Antibody variants against a Bifidobacterium septum formation initiator family protein

The starting design is an antibody Fv whose heavy chain (HC) and light chain (LC) both rest against the target, a septum formation initiator family protein from Bifidobacterium. Its site spans helices, loops and a short stretch of strand. All structures here, and all verdicts on binding, come from computation rather than measurement.

Target sequence: MTNDDTRLIQDVLDEKLAVKPSAHDIAVVQRQLGRFPRGMVAVGARCVCGNPLAVITRPLVDGRIPFPTTCYLTSPEAVKAVSKIEAAGGMTEYTRQVQEDDDVRLAYERAHRLYLAFRHELAERLGDSEEHIEGISAGGMPVRVKCLHALLGHSLVMGRGVNPIGDAVRDRITDEFDTNVCRCSVIVDDETEKEHRA

Starting design: VH: EVQLVQSGAEVKKPGESLKISCKGSGYDFISAYIGWVRQMPGKGLEWMGIIKPLFRDTRYSPSFQGQVTISADKSISTAYLQWSSLKASDTAMYYCARESTRGNIQSNFDYWGQGTLVTVSS VL: QSVLTQPPSVSGAPGQRVTISCTGSSSKVEEGAAIHWYQQLPGTAPKLLIYGNNNRPSGVPDRFSGSKSGTSASLAITGLQSEDEADYYCQSFLSKSRAYVFGGGTKLTVL

Structure prediction before any mutation:
């Protein structure tokens, strides 16, 4: 971990935790997932319309459930697009790249370390134990690609240049999901049914 | 601090080859994307293409597909724009620009090189 | 057919407010697509001025603002100053073709 890496983690958490999720944010995520978003402590990434696309989930949910997936993808459009890649054998393809290209392997190992450090800093700020998830990041890091949803969630929360596979997936799916174009199907209206805004 | 430093001005004749460079510093070069933008004399900005150095993936604007080659040398943090046979109509200013790496809204160019003037005349 | 259409020029006196429009082709630009703005001072490279319709990067004065309605976006400059005389470009990303597109540019003249 370099000083720049430590600063990146601090800056992202300072930004994302500065504002608690609103009731509206929680309602949107609940409709996106089809369930209440237990352990959500922050919105990790937003669409241009303001809807959450990924959330930050605490390492110890409900004070007792270890949860290693800290950067959790919630956008139905992103989930659908990523699932197509997974169904088409994309995880095997990316695992081969991680294992056969030294530049990709080193970047993916760094992504794993940054994920662990991000979750550790979050745990320290929240007072959560990581006892049962130590050393376990997400998505098959550092050596395999097992869940593109998790890797894309990491990319959306941290920005480009952190997770090489999440970044590659993000660029591959822009026809269906793009943070620069609102295509959100989920709309939560406080009093009336308003159209989604860009 | 992020910087993109381009190679110097070029004066060429039609039919000659040319390769111009863009060296990035102050950030992790292989993890960020570099685009190339043409500006013909007195005209606007035109996106030519973009490269993702980590995977050496390139994507071209349809107007420039087959007309230029975009590449990168990761070991020296440098992107390139290359012509195999220049035309007089290639006379223009050429910029490299980095795609934004942070925030929820990307696909914009947050840092730009100083430009490389290419003059192609008989 | 331009994908992003800007007026060729606008002008204003010092201290006044000016706006620069950027209208996307309905067949190529999605209604929800973000618009970004660049300032190009004479003889210099473009500089990111506004991103994601209405966000200012650090160091850009608050007299520059952006807005968007449908496929039409606007850059507003209040308290116009002589150093604002420049070319201004809007830009978007066509996510279905994965292409970056710039508007034709607008020359701002300060009278």
């Amino acid at each position: 971990m370099t000083n720049d890496d430590t600063r990146l983690i601090q800056d992202v958490l300072d930004e994302k935790l500065a504002v608690k999720p609103s009731a509206h944010d929680i309602a949107v995520v609940q409709r996106q997932l089809g369930r209440f978003p237990r352990g959500m402590v922050a919105v990790g990434a937003r669409c241009v319309c303001g809807n959450p696309l990924a959330v930050i989930t605490r390492p110890l949910v409900d004070g007792r459930i270890p949860f290693p997936t800290t950067c959790y993808l919630t956008s139905p459009e992103a989930v659908k697009a990523v699932s197509k890649i997974e169904a088409a054998g994309g995880m095997t393809e990316y695992t081969r790249q991680v294992q056969e290209d030294d530049d990709v392997r080193l970047a993916y190992e760094r992504a794993h370390r940054l994920y662990l450090a991000f979750r550790h800093e979050l745990a320290e700020r929240l007072g959560d134990s990581e006892e049962h998830i130590e050393g376990i990041s997400a998505g098959g890091m550092p050596v395999r690609v097992k869940c593109l949803h998790a890797l894309l969630g990491h990319s959306l929360v941290m920005g480009r240049g952190v997770n090489p596979i999440g970044d590659a997936v993000r660029d591959r799916i822009t026809d269906e999901f793009d943070t620069n174009v609102c295509r959100c199907s989920v709309i939560v209206d406080d009093e009336t049914e308003k159209e989604h805004r860009a | 601090e992020v910087q993109l430093v381009q190679s110097g001005a070029e004066v060429k004749k039609p039919g000659e080859s040319l390769k111009i460079s863009c060296k990035g510093s102050g950030y992790d070069f292989i993890s960020a994307y570099i685009g190339w933008v043409r500006q013909m004399p007195g005209k606007g900005l035109e996106w030519m293409g973009i490269i993702k150095p980590l995977f050496r993936d390139t994507r071209y604007s349809p107007s420039f597909q087959g007309q230029v080659t975009i590449s990168a040398d990761k070991s020296i943090s440098t992107a390139y724009l290359q012509w195999s046979s220049l035309k007089a109509s290639d006379t223009a200013m050429y910029y490299c620009a980095r795609e934004s790496t942070r925030g929820n809204i990307q696909s914009n160019f947050d840092y730009w090189g100083q430009g490389t003037l290419v003059t192609v005349s008989s | 057919q331009s994908v992003l259409t800007q007026p060729p020029s606008v002008s204003g006196a010092p201290g006044q407010r000016v706006t620069i429009s950027c209208t996307g082709s309905s067949s190529k630009v999605e209604e929800g697509a973000a618009i970004h703005w660049y300032q190009q001072l004479p003889g210099t490279a473009p500089k990111l001025l506004i991103y994601g319709n209405n966000n200012r990067p650090s160091g850009v004065p608050d007299r520059f603002s952006g807005s968007k309605s449908g496929t039409s976006a606007s850059l507003a400059i209040t308290g116009l100053q002589s150093e604002d005389e420049a070319d201004y470009y809007c830009q978007s990303f066509l996510s279905k073709s994965r292409a970056y597109v710039f508007g034709g540019g607008t020359k701002l003249t300060v009278l």

Numbering is sequential along each chain, not by an antibody scheme. Antibody residues are marked HC or LC, and unmarked residues belong to the target.

In CDR-H3, HC Glu99, HC Thr101 and HC Gln106 gather around Arg160, while HC Asn104 lies along the strand at Ala45 and Arg46. HC Tyr33 hydrogen-bonds to Asp171, and HC Leu54 and HC Phe55 cover the helical surface around Val104. The light chain meets Asp171 and the loop from Thr174 to Arg183. This design is the first running best.

1. What happens when HC Arg102Gly, HC Asn104Tyr and LC Glu30Asp are made together? Result: The variant ranks far lower, and the starting design stays. Beforehand, HC Asn104 hydrogen-bonds to the Arg46 backbone, LC Glu30 forms a salt bridge with Arg183, and HC Arg102 only grazes the target. The variant cannot be placed reliably, so its contacts are unknown. A bulky tyrosine may fit poorly against the strand, or glycine may loosen CDR-H3, but no single swap can be blamed.

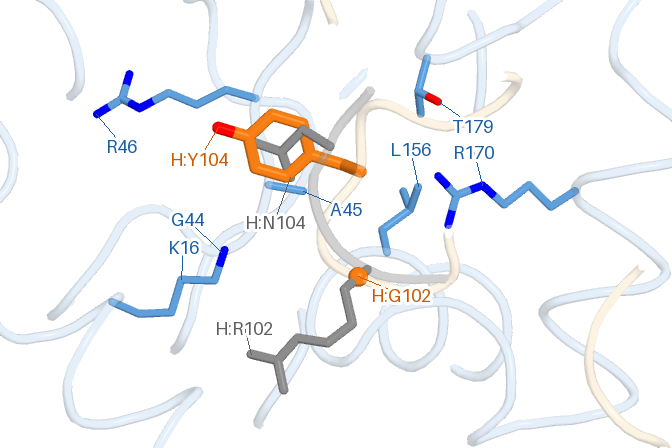
HC Asn104Tyr and HC Arg102Gly near Ala45, Arg46 and Thr179, with old side chains gray, new ones orange and target residues blue. The close-ups each come from a single predicted structure, whose polar contacts are dashed; a bond that most other predictions lack is treated as absent in the text.

2. How does LC Arg98Lys in CDR-L3 fare? Result: It is predicted to bind more tightly and becomes the running best. Lysine keeps both the positive charge and arginine's hydrogen bond to the Asp171 backbone. Elsewhere, HC Tyr33 gains a hydrogen bond to Arg160 and HC Arg56 a salt bridge with Asp103, so the benefit may be indirect.

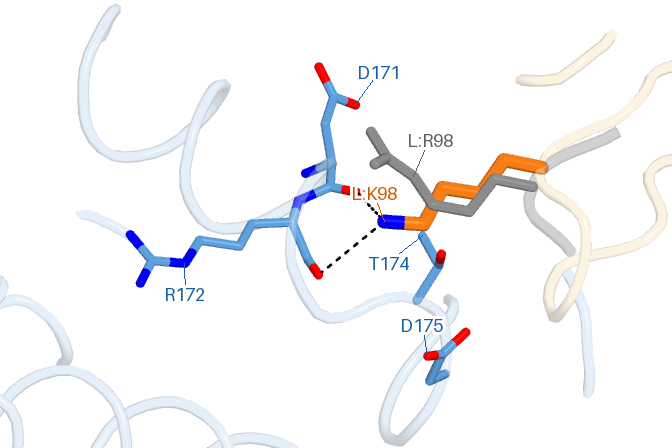
LC Arg98Lys beside Asp171, Arg172, Thr174 and Asp175.

3. What does HC Phe55Trp do in CDR-H2? Result: The swap is predicted to strengthen binding and is carried forward. Phenylalanine touches Val104, Pro164 and Ala168. Tryptophan keeps Val104 and Ala168, leaves Pro164 and reaches Gln97 and Ile165. In this background, the larger ring may cover the mostly nonpolar patch more fully.

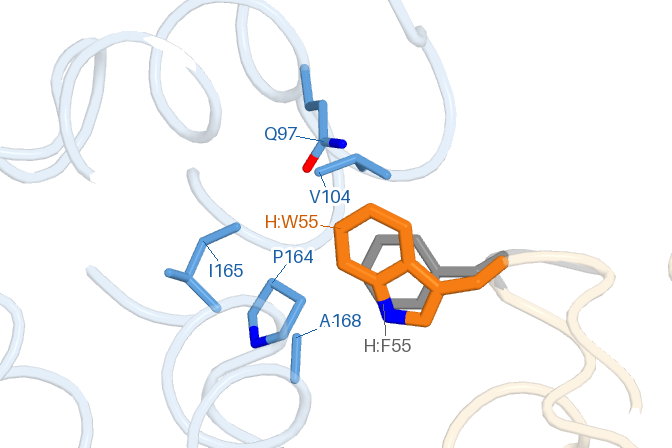
HC Phe55Trp among Gln97, Val104, Pro164, Ile165 and Ala168.

4. How does a variant with HC Tyr33Trp, HC Lys52Leu and HC Ile105Val compare? Result: It ranks about the same and is not kept. Tryptophan still hydrogen-bonds to Asp171, though no longer to Arg160, and valine preserves the contact with Val48. Leucine gives up lysine's salt bridge to Asp171, and HC Glu99 loses its own to Arg160. The contacts do not explain why these losses cost so little.

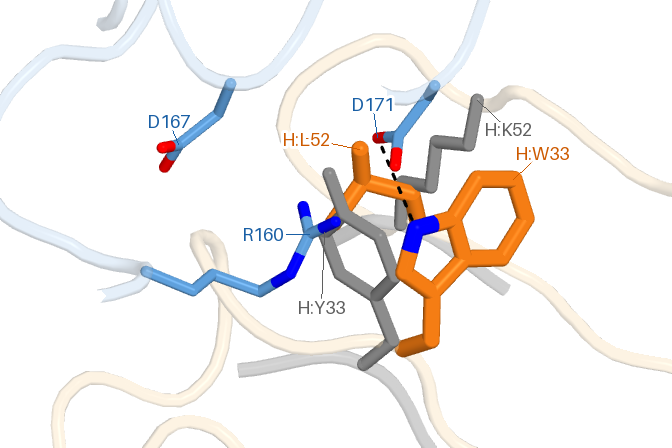
HC Tyr33Trp and HC Lys52Leu near Arg160, Asp167 and Asp171.

5. What is the effect of HC Asp28Asn in CDR-H1? Result: Predicted binding is essentially unchanged, and the running best stands. Aspartate has no lasting contact with the target, and asparagine merely brushes Arg110. HC Ser31 loses a backbone hydrogen bond to Gly161, while LC Ser95 settles against Thr174. The charge at this outlying position seems to matter little.

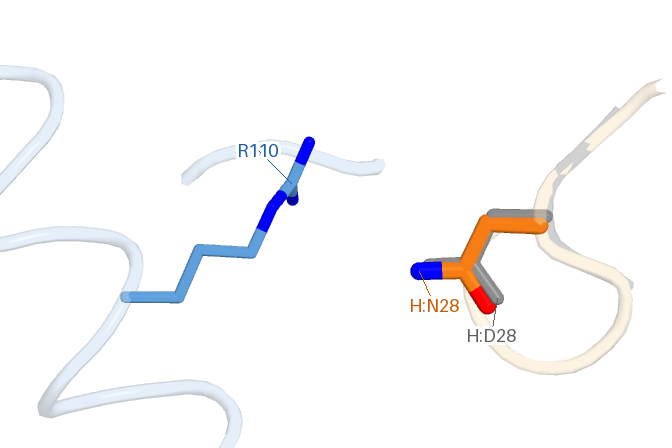
HC Asp28Asn shown with Arg110.

6. What follows from HC Lys52Ser, HC Arg56Gln and HC Ser107Lys? Result: This variant is predicted to bind more weakly and is set aside. The CDR-H2 swaps remove salt bridges to Asp171 and Asp103. HC Lys107 forms a new one with Asp171, but forfeits serine's hydrogen bonds to Asn180 and brings a positive charge close to Arg160. Repulsion and lost polar contacts may both contribute, although variant 4 suggests that losing HC Lys52 can be tolerated.

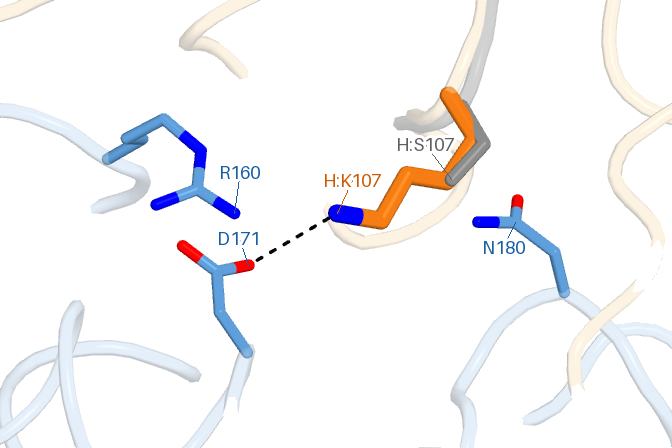
HC Ser107Lys near Arg160, Asp171 and Asn180.

7. Where do HC Ser31Leu, HC Ala32Ile and HC Tyr33Trp leave the design? Result: It ranks higher, and all three CDR-H1 swaps join the running best. Leucine stays against Gly161 without serine's backbone hydrogen bond. Isoleucine reaches Arg160, whereas alanine has no stable contact. Tryptophan keeps the hydrogen bond to Asp171 but lets go of Arg160. Larger nonpolar side chains may seat this loop more snugly, though the credit belongs to the group.

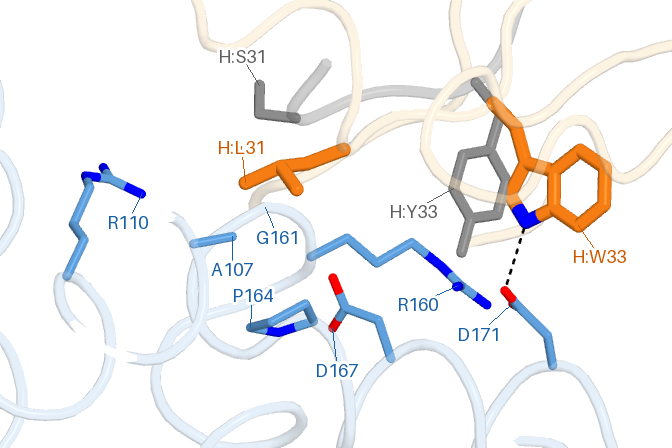
HC Tyr33Trp and HC Ser31Leu near Arg160, Gly161 and Asp171.

8. How does HC Ile105Leu in CDR-H3 fare? Result: It ranks level with the running best, which stays. Both isomers rest against Val48, so this nonpolar contact appears indifferent to where the side chain branches.

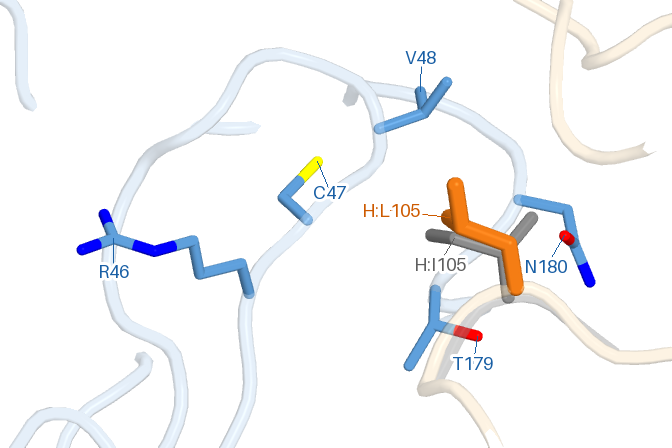
HC Ile105Leu near Arg46, Val48 and Asn180.

9. What comes of combining HC Thr101Arg, HC Ile105Leu and LC Phe93Ile? Result: The combination is predicted to bind worse and is dropped. Arginine retains threonine's backbone pairing with Arg160 but sits near the like-charged Arg110. Leucine slips off Val48. In CDR-L3, isoleucine touches Asn180 in place of phenylalanine's Thr174, and LC Ser95 loses its hold on Thr174 too. Since the leucine swap is neutral alone, repulsion or the loosened grip on Thr174 is a likelier cause.

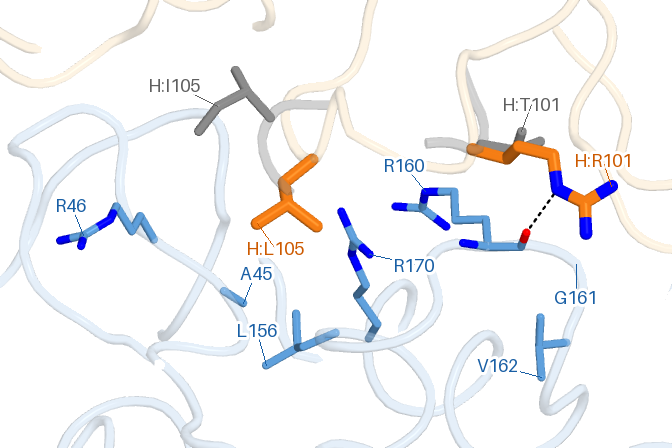
HC Thr101Arg and HC Ile105Leu near Arg46, Arg160 and Arg170.

10. What happens when HC Trp55Phe restores the original ring? Result: Predicted binding holds about steady, and the running best keeps tryptophan. Phenylalanine retains Val104 and Ala168 but falls short of Gln97 and Ile165. The advantage seen in variant 3 may therefore depend on the surroundings, which now include a different CDR-H1.

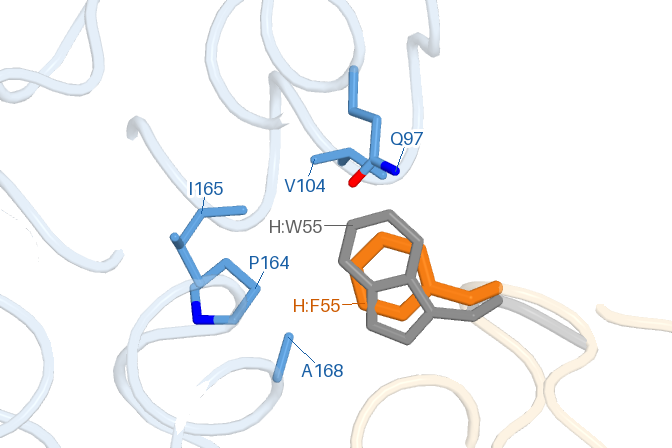
HC Trp55Phe among Gln97, Val104, Ile165 and Ala168.

11. How do HC Arg102Asn, HC Asn104Asp and HC Ile105Leu act together? Result: The variant ranks much the same and is not adopted. HC position 102 only skims the target with either side chain. Aspartate keeps asparagine's hydrogen bonds to the Arg46 backbone and to Thr179, and adds a salt bridge with Lys16, while leucine drifts from Val48. Gains and losses may cancel. Compared with variant 1, this hints that a small polar residue suits the strand.

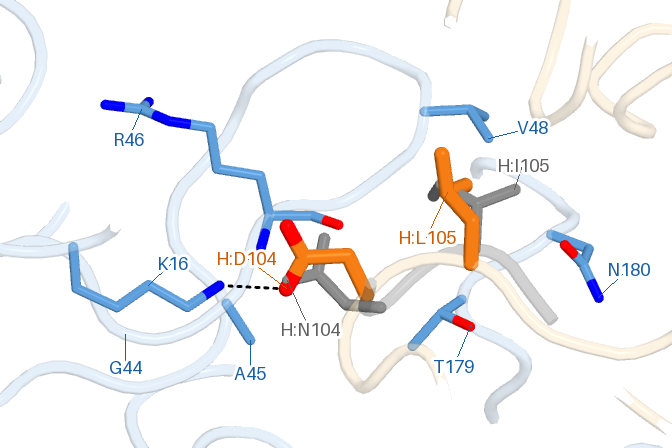
HC Asn104Asp and HC Ile105Leu near Lys16, Arg46, Val48 and Thr179.

12. What about HC Trp55Phe with HC Thr101Val and HC Ile105Val? Result: No clear change in binding is predicted, so the running best remains. Phenylalanine again covers less of its patch, and HC Val105 touches Asn180 as well as Val48. HC Val101 keeps the backbone hydrogen bond with Arg160, which suggests that threonine's hydroxyl is dispensable.

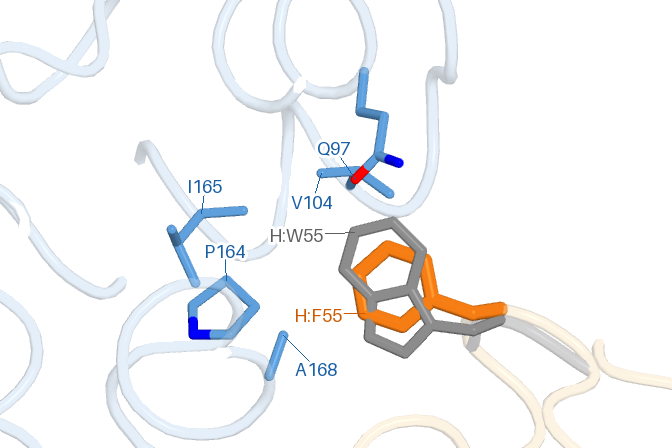
HC Trp55Phe shown with Gln97, Val104, Pro164, Ile165 and Ala168.

13. What does LC His36Ala do in CDR-L1? Result: The ranking hardly moves, and histidine stays. Alanine loses histidine's hydrogen bond to Asn180 and makes no contact in its place. The HC Ser107 backbone picks up a hydrogen bond to Asn180, which may compensate.

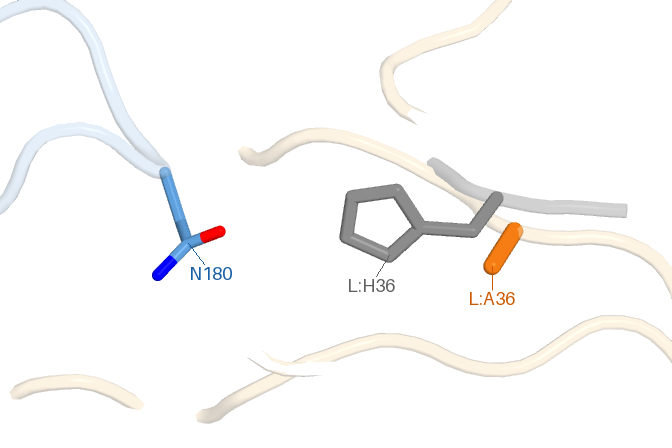
LC His36Ala beside Asn180.

14. How does LC Glu30Tyr in CDR-L1 compare? Result: It is predicted to bind about equally well and is not carried forward. Glutamate lies against Val181 and pairs with Arg183, whereas tyrosine finds no steady partner. That salt bridge apparently adds little, as is common when charged groups can interact with water instead.

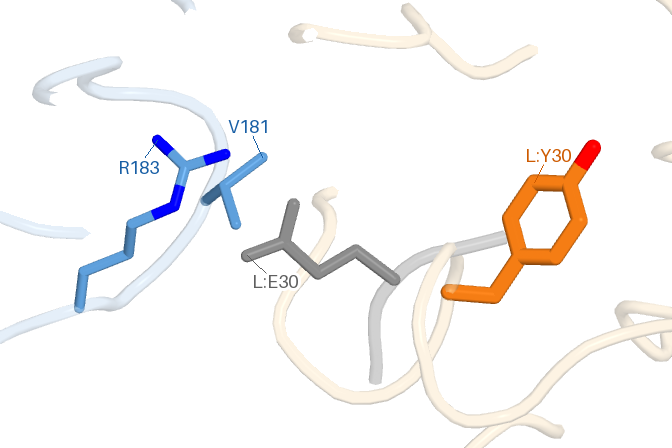
LC Glu30Tyr shown with Val181 and Arg183.

The overall best is variant 7, which carries HC Ser31Leu, HC Ala32Ile, HC Tyr33Trp, HC Phe55Trp and LC Arg98Lys. It is predicted to bind far more tightly than the start, and its interface is modelled with confidence.

Final design: VH: EVQLVQSGAEVKKPGESLKISCKGSGYDFILIWIGWVRQMPGKGLEWMGIIKPLWRDTRYSPSFQGQVTISADKSISTAYLQWSSLKASDTAMYYCARESTRGNIQSNFDYWGQGTLVTVSS VL: QSVLTQPPSVSGAPGQRVTISCTGSSSKVEEGAAIHWYQQLPGTAPKLLIYGNNNRPSGVPDRFSGSKSGTSASLAITGLQSEDEADYYCQSFLSKSKAYVFGGGTKLTVL

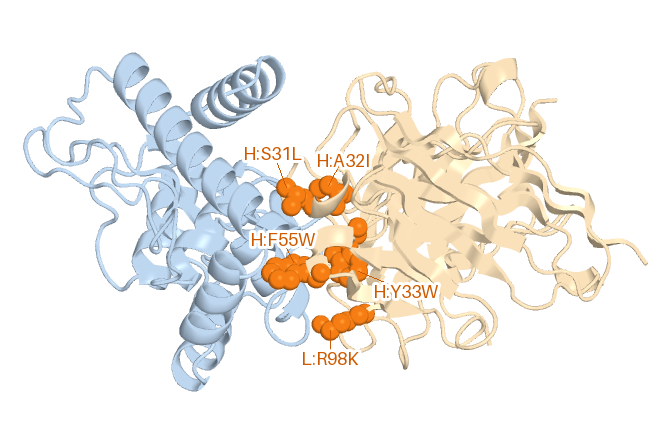
The whole final complex, with the target pale blue, the binder pale orange and side chains that differ from the start as orange spheres.

For this target, the predictions favor a polar core around Arg160 and Asp171. HC Glu99 offers Arg160 an opposite charge, HC Gln106 a hydrogen bond, and a compact threonine or valine at HC 101 a backbone partner. Asp171 takes a hydrogen-bonding aromatic at HC 33, and its backbone is met by LC 98, where lysine ranks above arginine.

Around that core, they favor nonpolar bulk: leucine, isoleucine and tryptophan together at HC 31 to 33, an aromatic ring at HC 55 over Val104 and Ala168, and a branched aliphatic residue at HC 105 near Val48. The highest-ranked designs also keep asparagine or aspartate at HC 104 along the strand, HC Ser107 at Asn180, and LC Phe93 and LC Ser95 at Thr174. HC 28, LC 30 and LC 36 each tolerate the swap tried there alone.

The predictions argue against added positive charge at HC 101 or HC 107 near the target's arginines, against shedding several polar contacts at once, and against a bulky ring at HC 104 alongside glycine at HC 102. Each of these cautions is inferred from swaps made in combination.